Designing a nanobody against an SRPBCC family protein

The target was an SRPBCC family protein from Actinomycetota: MSAVRATIDLPADPQRVWDVIMDPHQLERWVTIHRELCSVDDGPPAKGFTMEQRMSIRGAPVTITWEIDELDPPRRATWNGAGPARATAFIEYALEEIPEGTRFHYTNDFTPPGGVIGRVASRALMGGVPDREAAASLERLRALLAAD

The starting nanobody, numbered sequentially along its chain, was: EVQLVESGGGVVQPGGSLRLSCAASGFIFTDSIMYWYRQAAGIERELIAAIVSDGFSDYVDSVKGRFTISRDNSENTMYLQMNSLRAEDTGLYYCARVPIARIWEFLAHGTVLSWGQGTLVTVSS

Folding the sequences together gives this model.
Amino acid sequence: MSAVRATIDLPADPQRVWDVIMDPHQLERWVTIHRELCSVDDGPPAKGFTMEQRMSIRGAPVTITWEIDELDPPRRATWNGAGPARATAFIEYALEEIPEGTRFHYTNDFTPPGGVIGRVASRALMGGVPDREAAASLERLRALLAAD
Amino acid sequence: EVQLVESGGGVVQPGGSLRLSCAASGFIFTDSIMYWYRQAAGIERELIAAIVSDGFSDYVDSVKGRFTISRDNSENTMYLQMNSLRAEDTGLYYCARVPIARIWEFLAHGTVLSWGQGTLVTVSS
Repeated sequence: MSAVRATIDLPADPQRVWDVIMDPHQLERWVTIHRELCSVDDGPPAKGFTMEQRMSIRGAPVTITWEIDELDPPRRATWNGAGPARATAFIEYALEEIPEGTRFHYTNDFTPPGGVIGRVASRALMGGVPDREAAASLERLRALLAAD
Repeated sequence: EVQLVESGGGVVQPGGSLRLSCAASGFIFTDSIMYWYRQAAGIERELIAAIVSDGFSDYVDSVKGRFTISRDNSENTMYLQMNSLRAEDTGLYYCARVPIARIWEFLAHGTVLSWGQGTLVTVSS
């Protein structure tokens, strides 16, 4: 199973990083493939918190409905995503305090629809692109936090 | 105009081989995932193989190990090498195109953007 994993050291303490990465209205500031926050629950992040996000990968628009599953602020959160054709996704945010700020461990595991159609579509969308987009998004996050 | 033209079909005995071609025009070939489908009499078209522009390919179990899909992006052509043919492989073979930008529509609804007219393969003794 090929999950996307990326790590970056950020120049802000874990609570500051948490406040940004867990705020759906800030996705447009750092997530490169983000297009639109279509809906979002009221209130602060909590288990069961739901948002609907439209993204574009290689020009292919997709809408994912995300729900927070595990939450241990400001250290760890997981999201379960539901996409079209019963595709699913999983995201883990894990923050480690370090002397220079925070080490952010990002994991994204996408499960395409089964069968030949799903595997080939996943390859067409993903062939190296998710790793590059994750790295680019984390770099935008670093720049965002450095400018504050 | 988008055109997909299959060729290479014919009559062959069980155990034989055929190579199908799909000549494509009217679109950027490398922006599309290409597919082979087949249709036996009285049955809906079924996907049998698919290939991405970088050559990654996959097959349904019934043809895996016997069929090889390939593409030549410089010639805008896709191929299907069919070996160890069986009577159950008889049918009309279609190439099909799905642009990457439409892939989620395809995954959700099965909508193929472009089809060829098909080439007939008959496996009989």

Every structure and effect described here came from computational prediction, not measurement.

The first candidate was F106I, in the binder's CDR3 loop, where the phenylalanine rested against target I117. The variant was expected to bind about as tightly as the starting design, which remained the incumbent. The isoleucine made no lasting contact with the target, suggesting that the ring had contributed little.

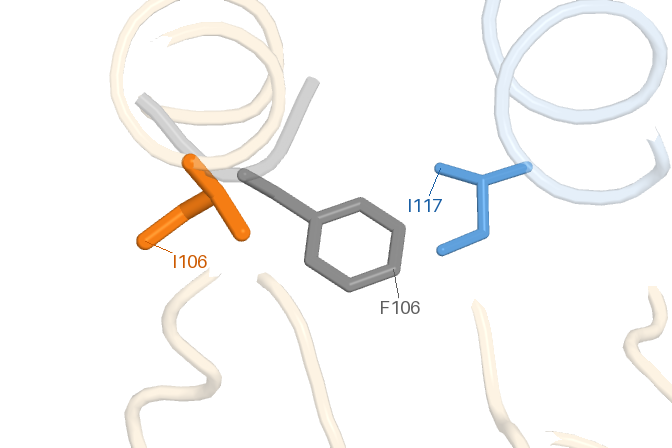
F106I beside target I117, with the old side chain in gray, the new one in orange and the target in blue. In every panel, a dashed line is a polar contact in that particular model; the description keeps to bonds found in a majority of the models.

F56S replaced a CDR2 ring that lay against V120 and R123 on a target helix. Predicted affinity worsened. The variant could not be placed on the target with confidence, perhaps because a small, polar serine cannot cover the valine and the arginine's hydrocarbon stem as phenylalanine did.

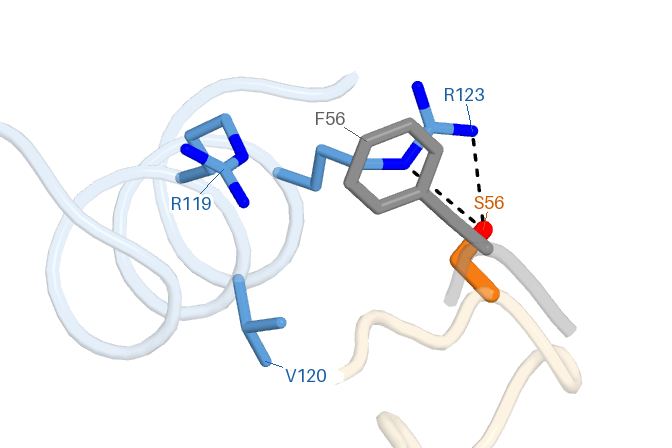
F56S with target R119, V120 and R123.

I28T+A101S changed a CDR1 residue with no stable target contact and a CDR3 alanine that grazed target G59, A60 and P61. The modelled complex was about as tight as the incumbent's, and neither substitution was kept. T28 stayed out of contact and S101 brushed the same residues, so the new hydroxyls apparently found little to do.

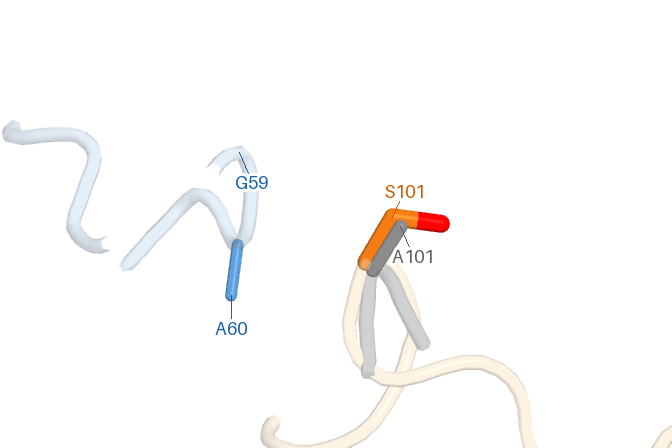
A101S near target G59 and A60.

F56P put proline in place of the ring covering target V120 and R123. This binder underperformed the incumbent in the prediction. Proline only skimmed R123, binder I33 lost target V120, and binder V52 lost both V120 and R123. Binder D58 gained packing and a salt bridge with that arginine, but this seemingly could not offset the lost nonpolar contact.

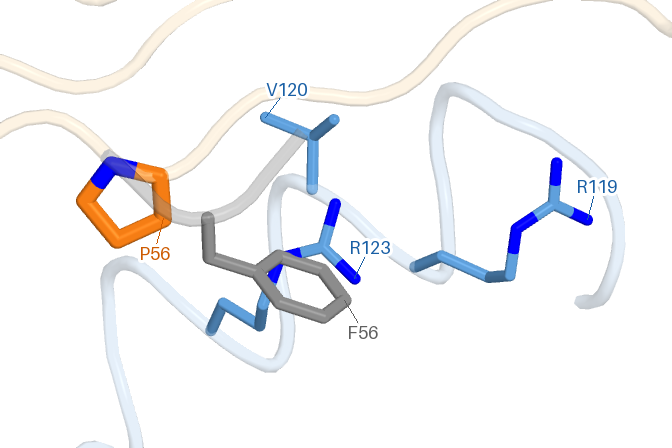
F56P alongside target R119, V120 and R123.

A101V enlarged the alanine that lightly touched target G59, A60 and P61. With valine in place, the binder was predicted to bind better, and it became the incumbent. V101 settled against G59 in a target loop. Glycine leaves its backbone accessible, and valine's branched, nonpolar side chain probably filled space that alanine and serine had left open.

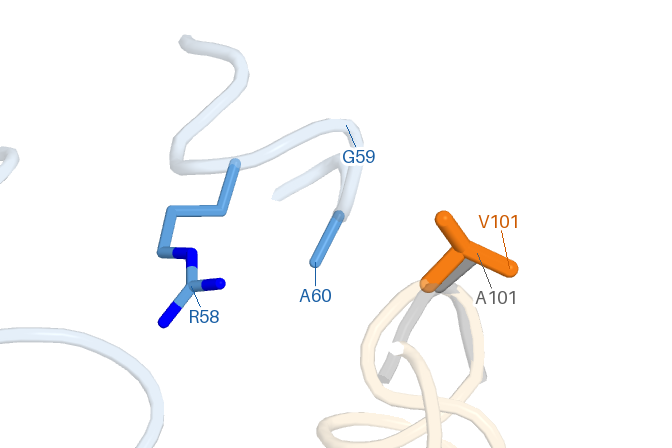
A101V next to target R58, G59 and A60.

L107E introduced a charge where a CDR3 leucine contacted target P113, I117 and A121. The variant was expected to bind more weakly than the incumbent. Glutamate kept P113 and I117 and reached target A85, but lost A121, while binder W104 lost target A87. A carboxylate was probably costly to bury among these nonpolar residues.

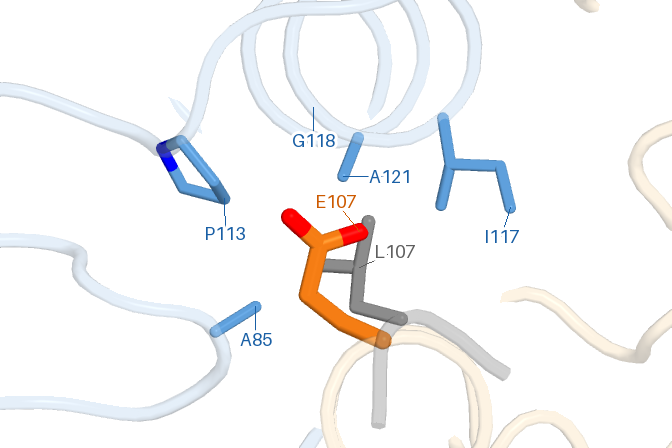
L107E among target A85, P113, I117 and A121.

I51V+F56I altered two CDR2 residues: I51 just reached target V120, while F56 lay on V120 and R123. Computed affinity fell sharply. V51 had no persistent contact, I56 held only R123, and binder V52 lost its contact with that arginine. The result fit a need for the ring at position 56, although I51V may have shared the blame.

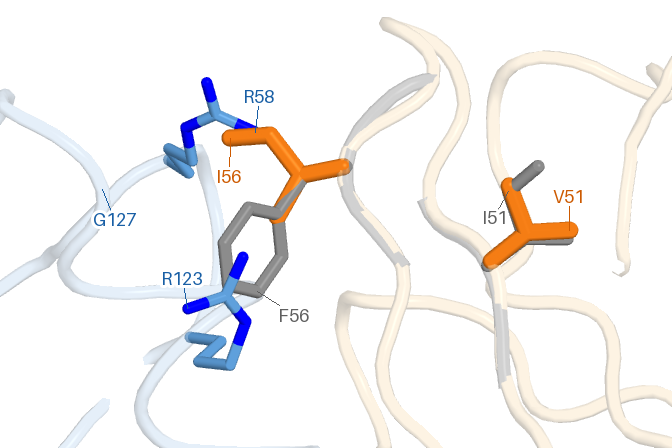
I51V+F56I with target R58, R123 and G127, the old binder superimposed on the new pose.

Y59F+W104F changed a CDR2 tyrosine that grazed target V116 and a CDR3 tryptophan nestled against target A60, V62, P84, A87, F110 and L125. The complex was predicted to be tighter, and both substitutions joined A101V in the incumbent. F104 gave up A87 and F110, kept the rest and gained target I57, while F59 merely brushed target V116 and R119. The smaller ring may have fitted this hydrophobic patch better, but neither substitution was tried alone.

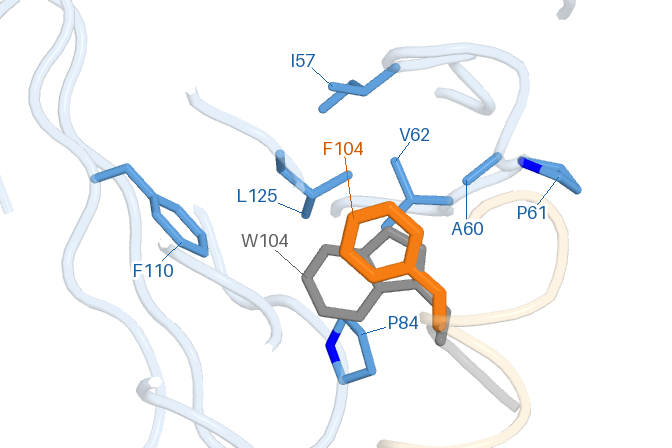
W104F amid target I57, A60, V62, P84, F110 and L125.

V52W+I100D replaced a CDR2 valine seated on target V120, R123 and A124, and a CDR3 isoleucine that by then only skimmed target R58, A60 and L125. The modelled binder fell far short of the incumbent. No reliable bound arrangement emerged. Tryptophan may have crowded the helix, or aspartate may have been poorly suited to its partly nonpolar surroundings.

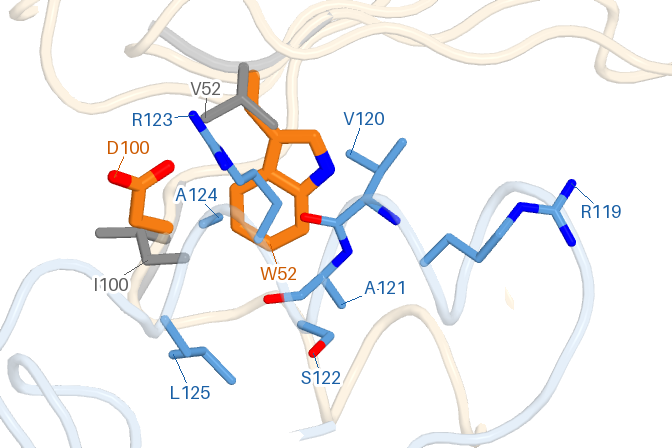
V52W+I100D overlaid on the earlier design's pose, with target V120, R123, A124 and L125.

A50R+F104I changed a CDR2 alanine touching target V120 and the ring contacting target I57, A60, V62, P84 and L125. With this pair in place, predicted binding was far worse. The binder's position became uncertain. A long, charged arginine plausibly did not fit against V120, and isoleucine may have underfilled the ring's patch.

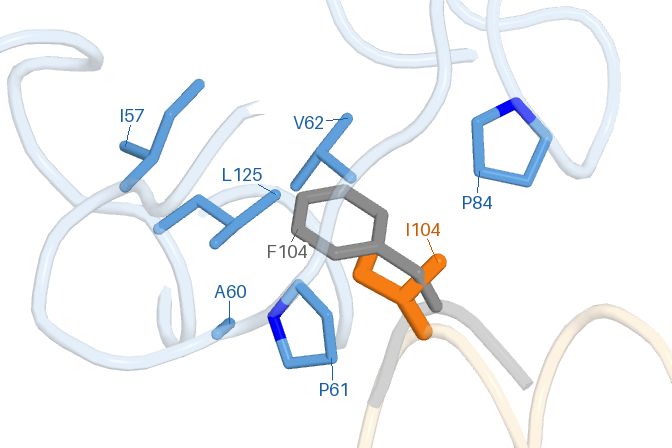
F104I with target I57, A60, V62, P84 and L125.

D58Y+I103L replaced a CDR2 aspartate that lay against target V116 and formed a salt bridge with target R119, plus a CDR3 isoleucine on target A121 and L125. Weaker binding than the incumbent's was expected. L103 kept the same partners. Y58 hydrogen-bonded to the R119 backbone and leaned on target R119, V120 and R123, but the salt bridge vanished, and binder V52 and F56 both lost V120. The tyrosine may have gained its contacts at its neighbours' expense.

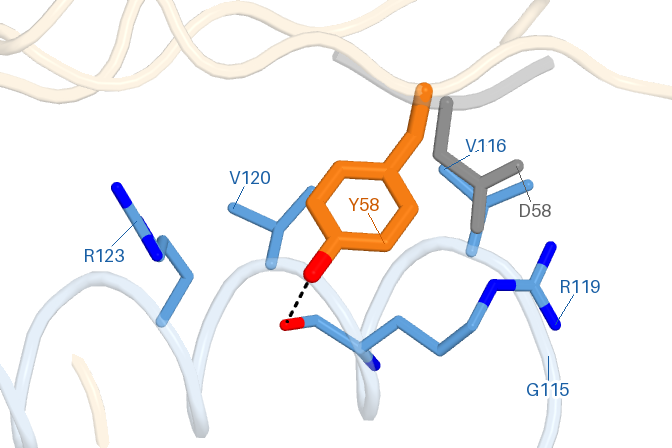
D58Y beside target V116, R119, V120 and R123.

F56I+F104Y altered both the ring on target V120 and R123 and the ring in the patch around target I57, V62 and L125. Predicted affinity dropped steeply. There was no trustworthy pose to inspect. Every earlier replacement of F56 had accompanied a decline, so this result could not show whether tyrosine's hydroxyl at position 104 was itself harmful.

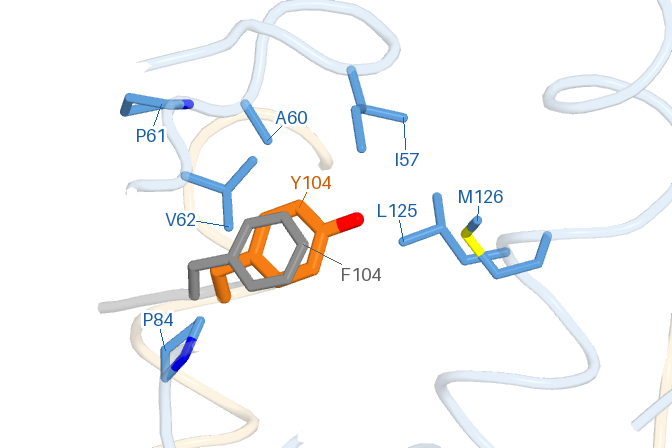
F104Y among target I57, V62, P84, L125 and M126.

Y35G+F104L removed a CDR1 side chain that grazed target V120 and replaced the ring touching target I57, A60, V62, P84 and L125. The computed complex was looser than the incumbent's. G35 made no stable contact, L104 retained only P84, and binder L107 lost target I117. Leucine probably could not span the patch, though glycine may also have loosened the binder's local structure.

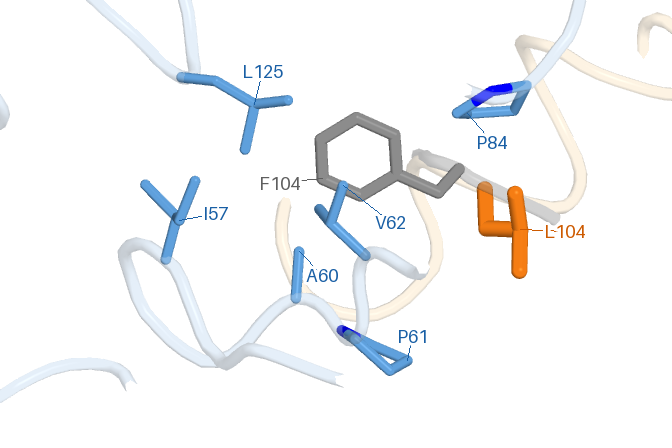
F104L facing target I57, A60, V62, P84 and L125.

V52I added one carbon to the valine on target V120, R123 and A124. In the prediction, this binder performed like the incumbent, and valine stayed. Isoleucine held R123 and A124 but not V120, suggesting that the position tolerated slightly more bulk without profiting from it.

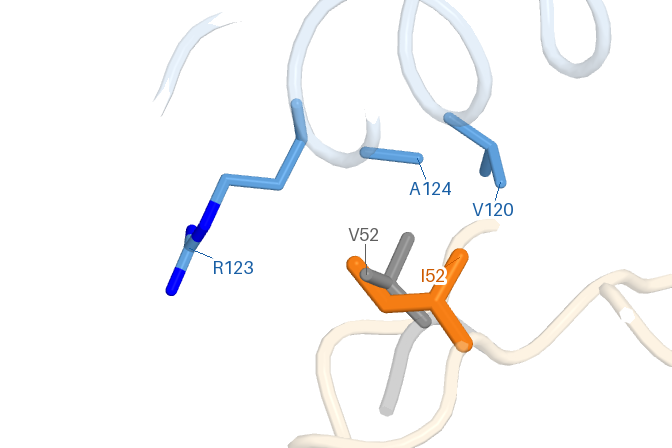
V52I against target V120, R123 and A124.

D58N+F59N neutralized the aspartate paired with target R119 and removed a ring that brushed target V116 and R119. With both asparagines in place, modelled binding was about the same, and the incumbent stood. N58 still contacted V116 and R119, and its hydrogen bond to the arginine may have compensated for the salt bridge. N59 only grazed V116.

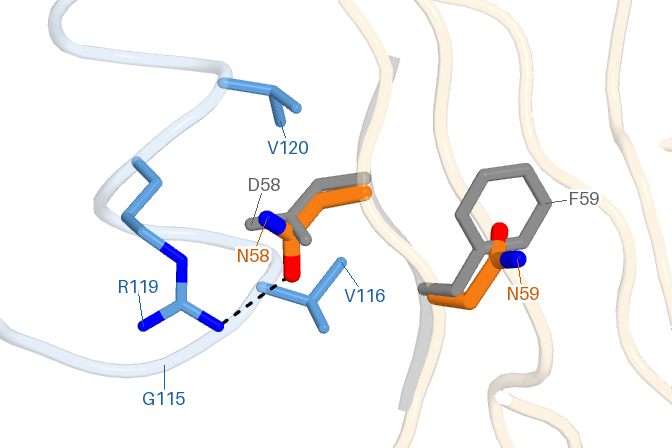
D58N+F59N near target V116, R119 and V120.

F59Y+E105D restored tyrosine where phenylalanine lightly touched target V116 and R119, and shortened a CDR3 glutamate with no lasting target contact. The variant was expected to bind more tightly than the incumbent, and both substitutions were kept. Y59 made the same glancing contacts and D105 had no steady partner, so the contacts did not explain the gain.

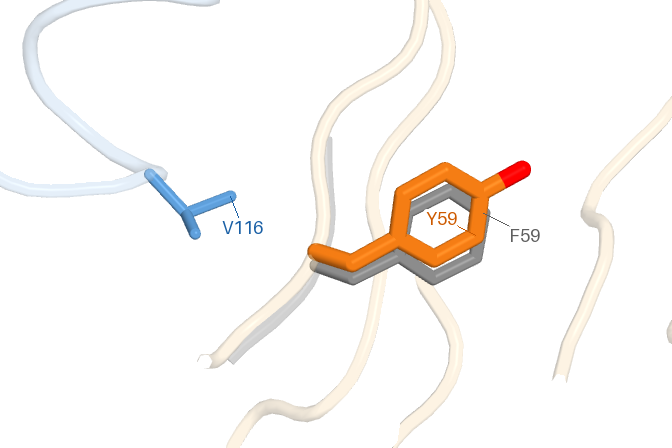
F59Y beside target V116.

That candidate was the best overall, differing from the start by A101V+W104F+E105D. It was predicted to bind far better than the starting nanobody, with moderate confidence in the modelled interface.

Its sequence was: EVQLVESGGGVVQPGGSLRLSCAASGFIFTDSIMYWYRQAAGIERELIAAIVSDGFSDYVDSVKGRFTISRDNSENTMYLQMNSLRAEDTGLYYCARVPIVRIFDFLAHGTVLSWGQGTLVTVSS

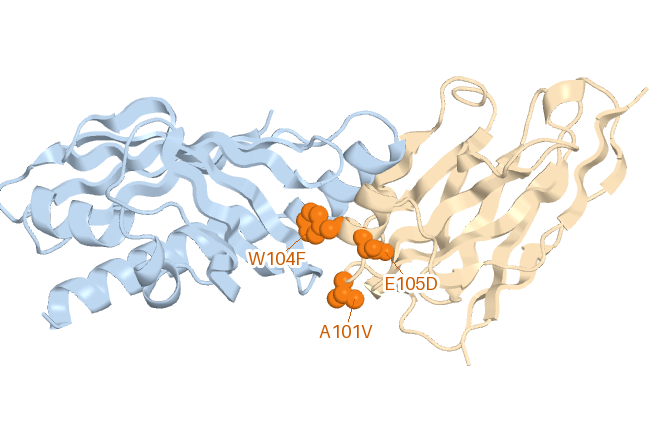
The whole final complex, with the target in pale blue, the binder in pale orange and side chains that differ from the start as orange spheres.

The predictions favored a binder that covered the target's helical stretch from V116 to L125 with nonpolar side chains. Binder I33, A50, V52 and F56 gathered around target V120, while binder L47, I103 and L107 together covered target V116, I117, A121 and L125. Phenylalanine at position 56 was the clearest preference, and valine or isoleucine served at 52. Binder D54 and D58 paired with target R123 and R119 respectively, though a hydrogen-bonding asparagine appeared acceptable at 58.

In CDR3, the predictions favored valine at 101 against target G59 and an aromatic ring at 104, phenylalanine in the best design, for the patch around target I57, V62 and P84. Binder positions 28, 59 and 106 looked more forgiving. The changes to avoid were removing the ring at 56 and placing a negative charge at 107. Bulky residues at 50, 52 or 58 and aliphatic ones at 104 also looked unfavorable, although each was seen only alongside another substitution.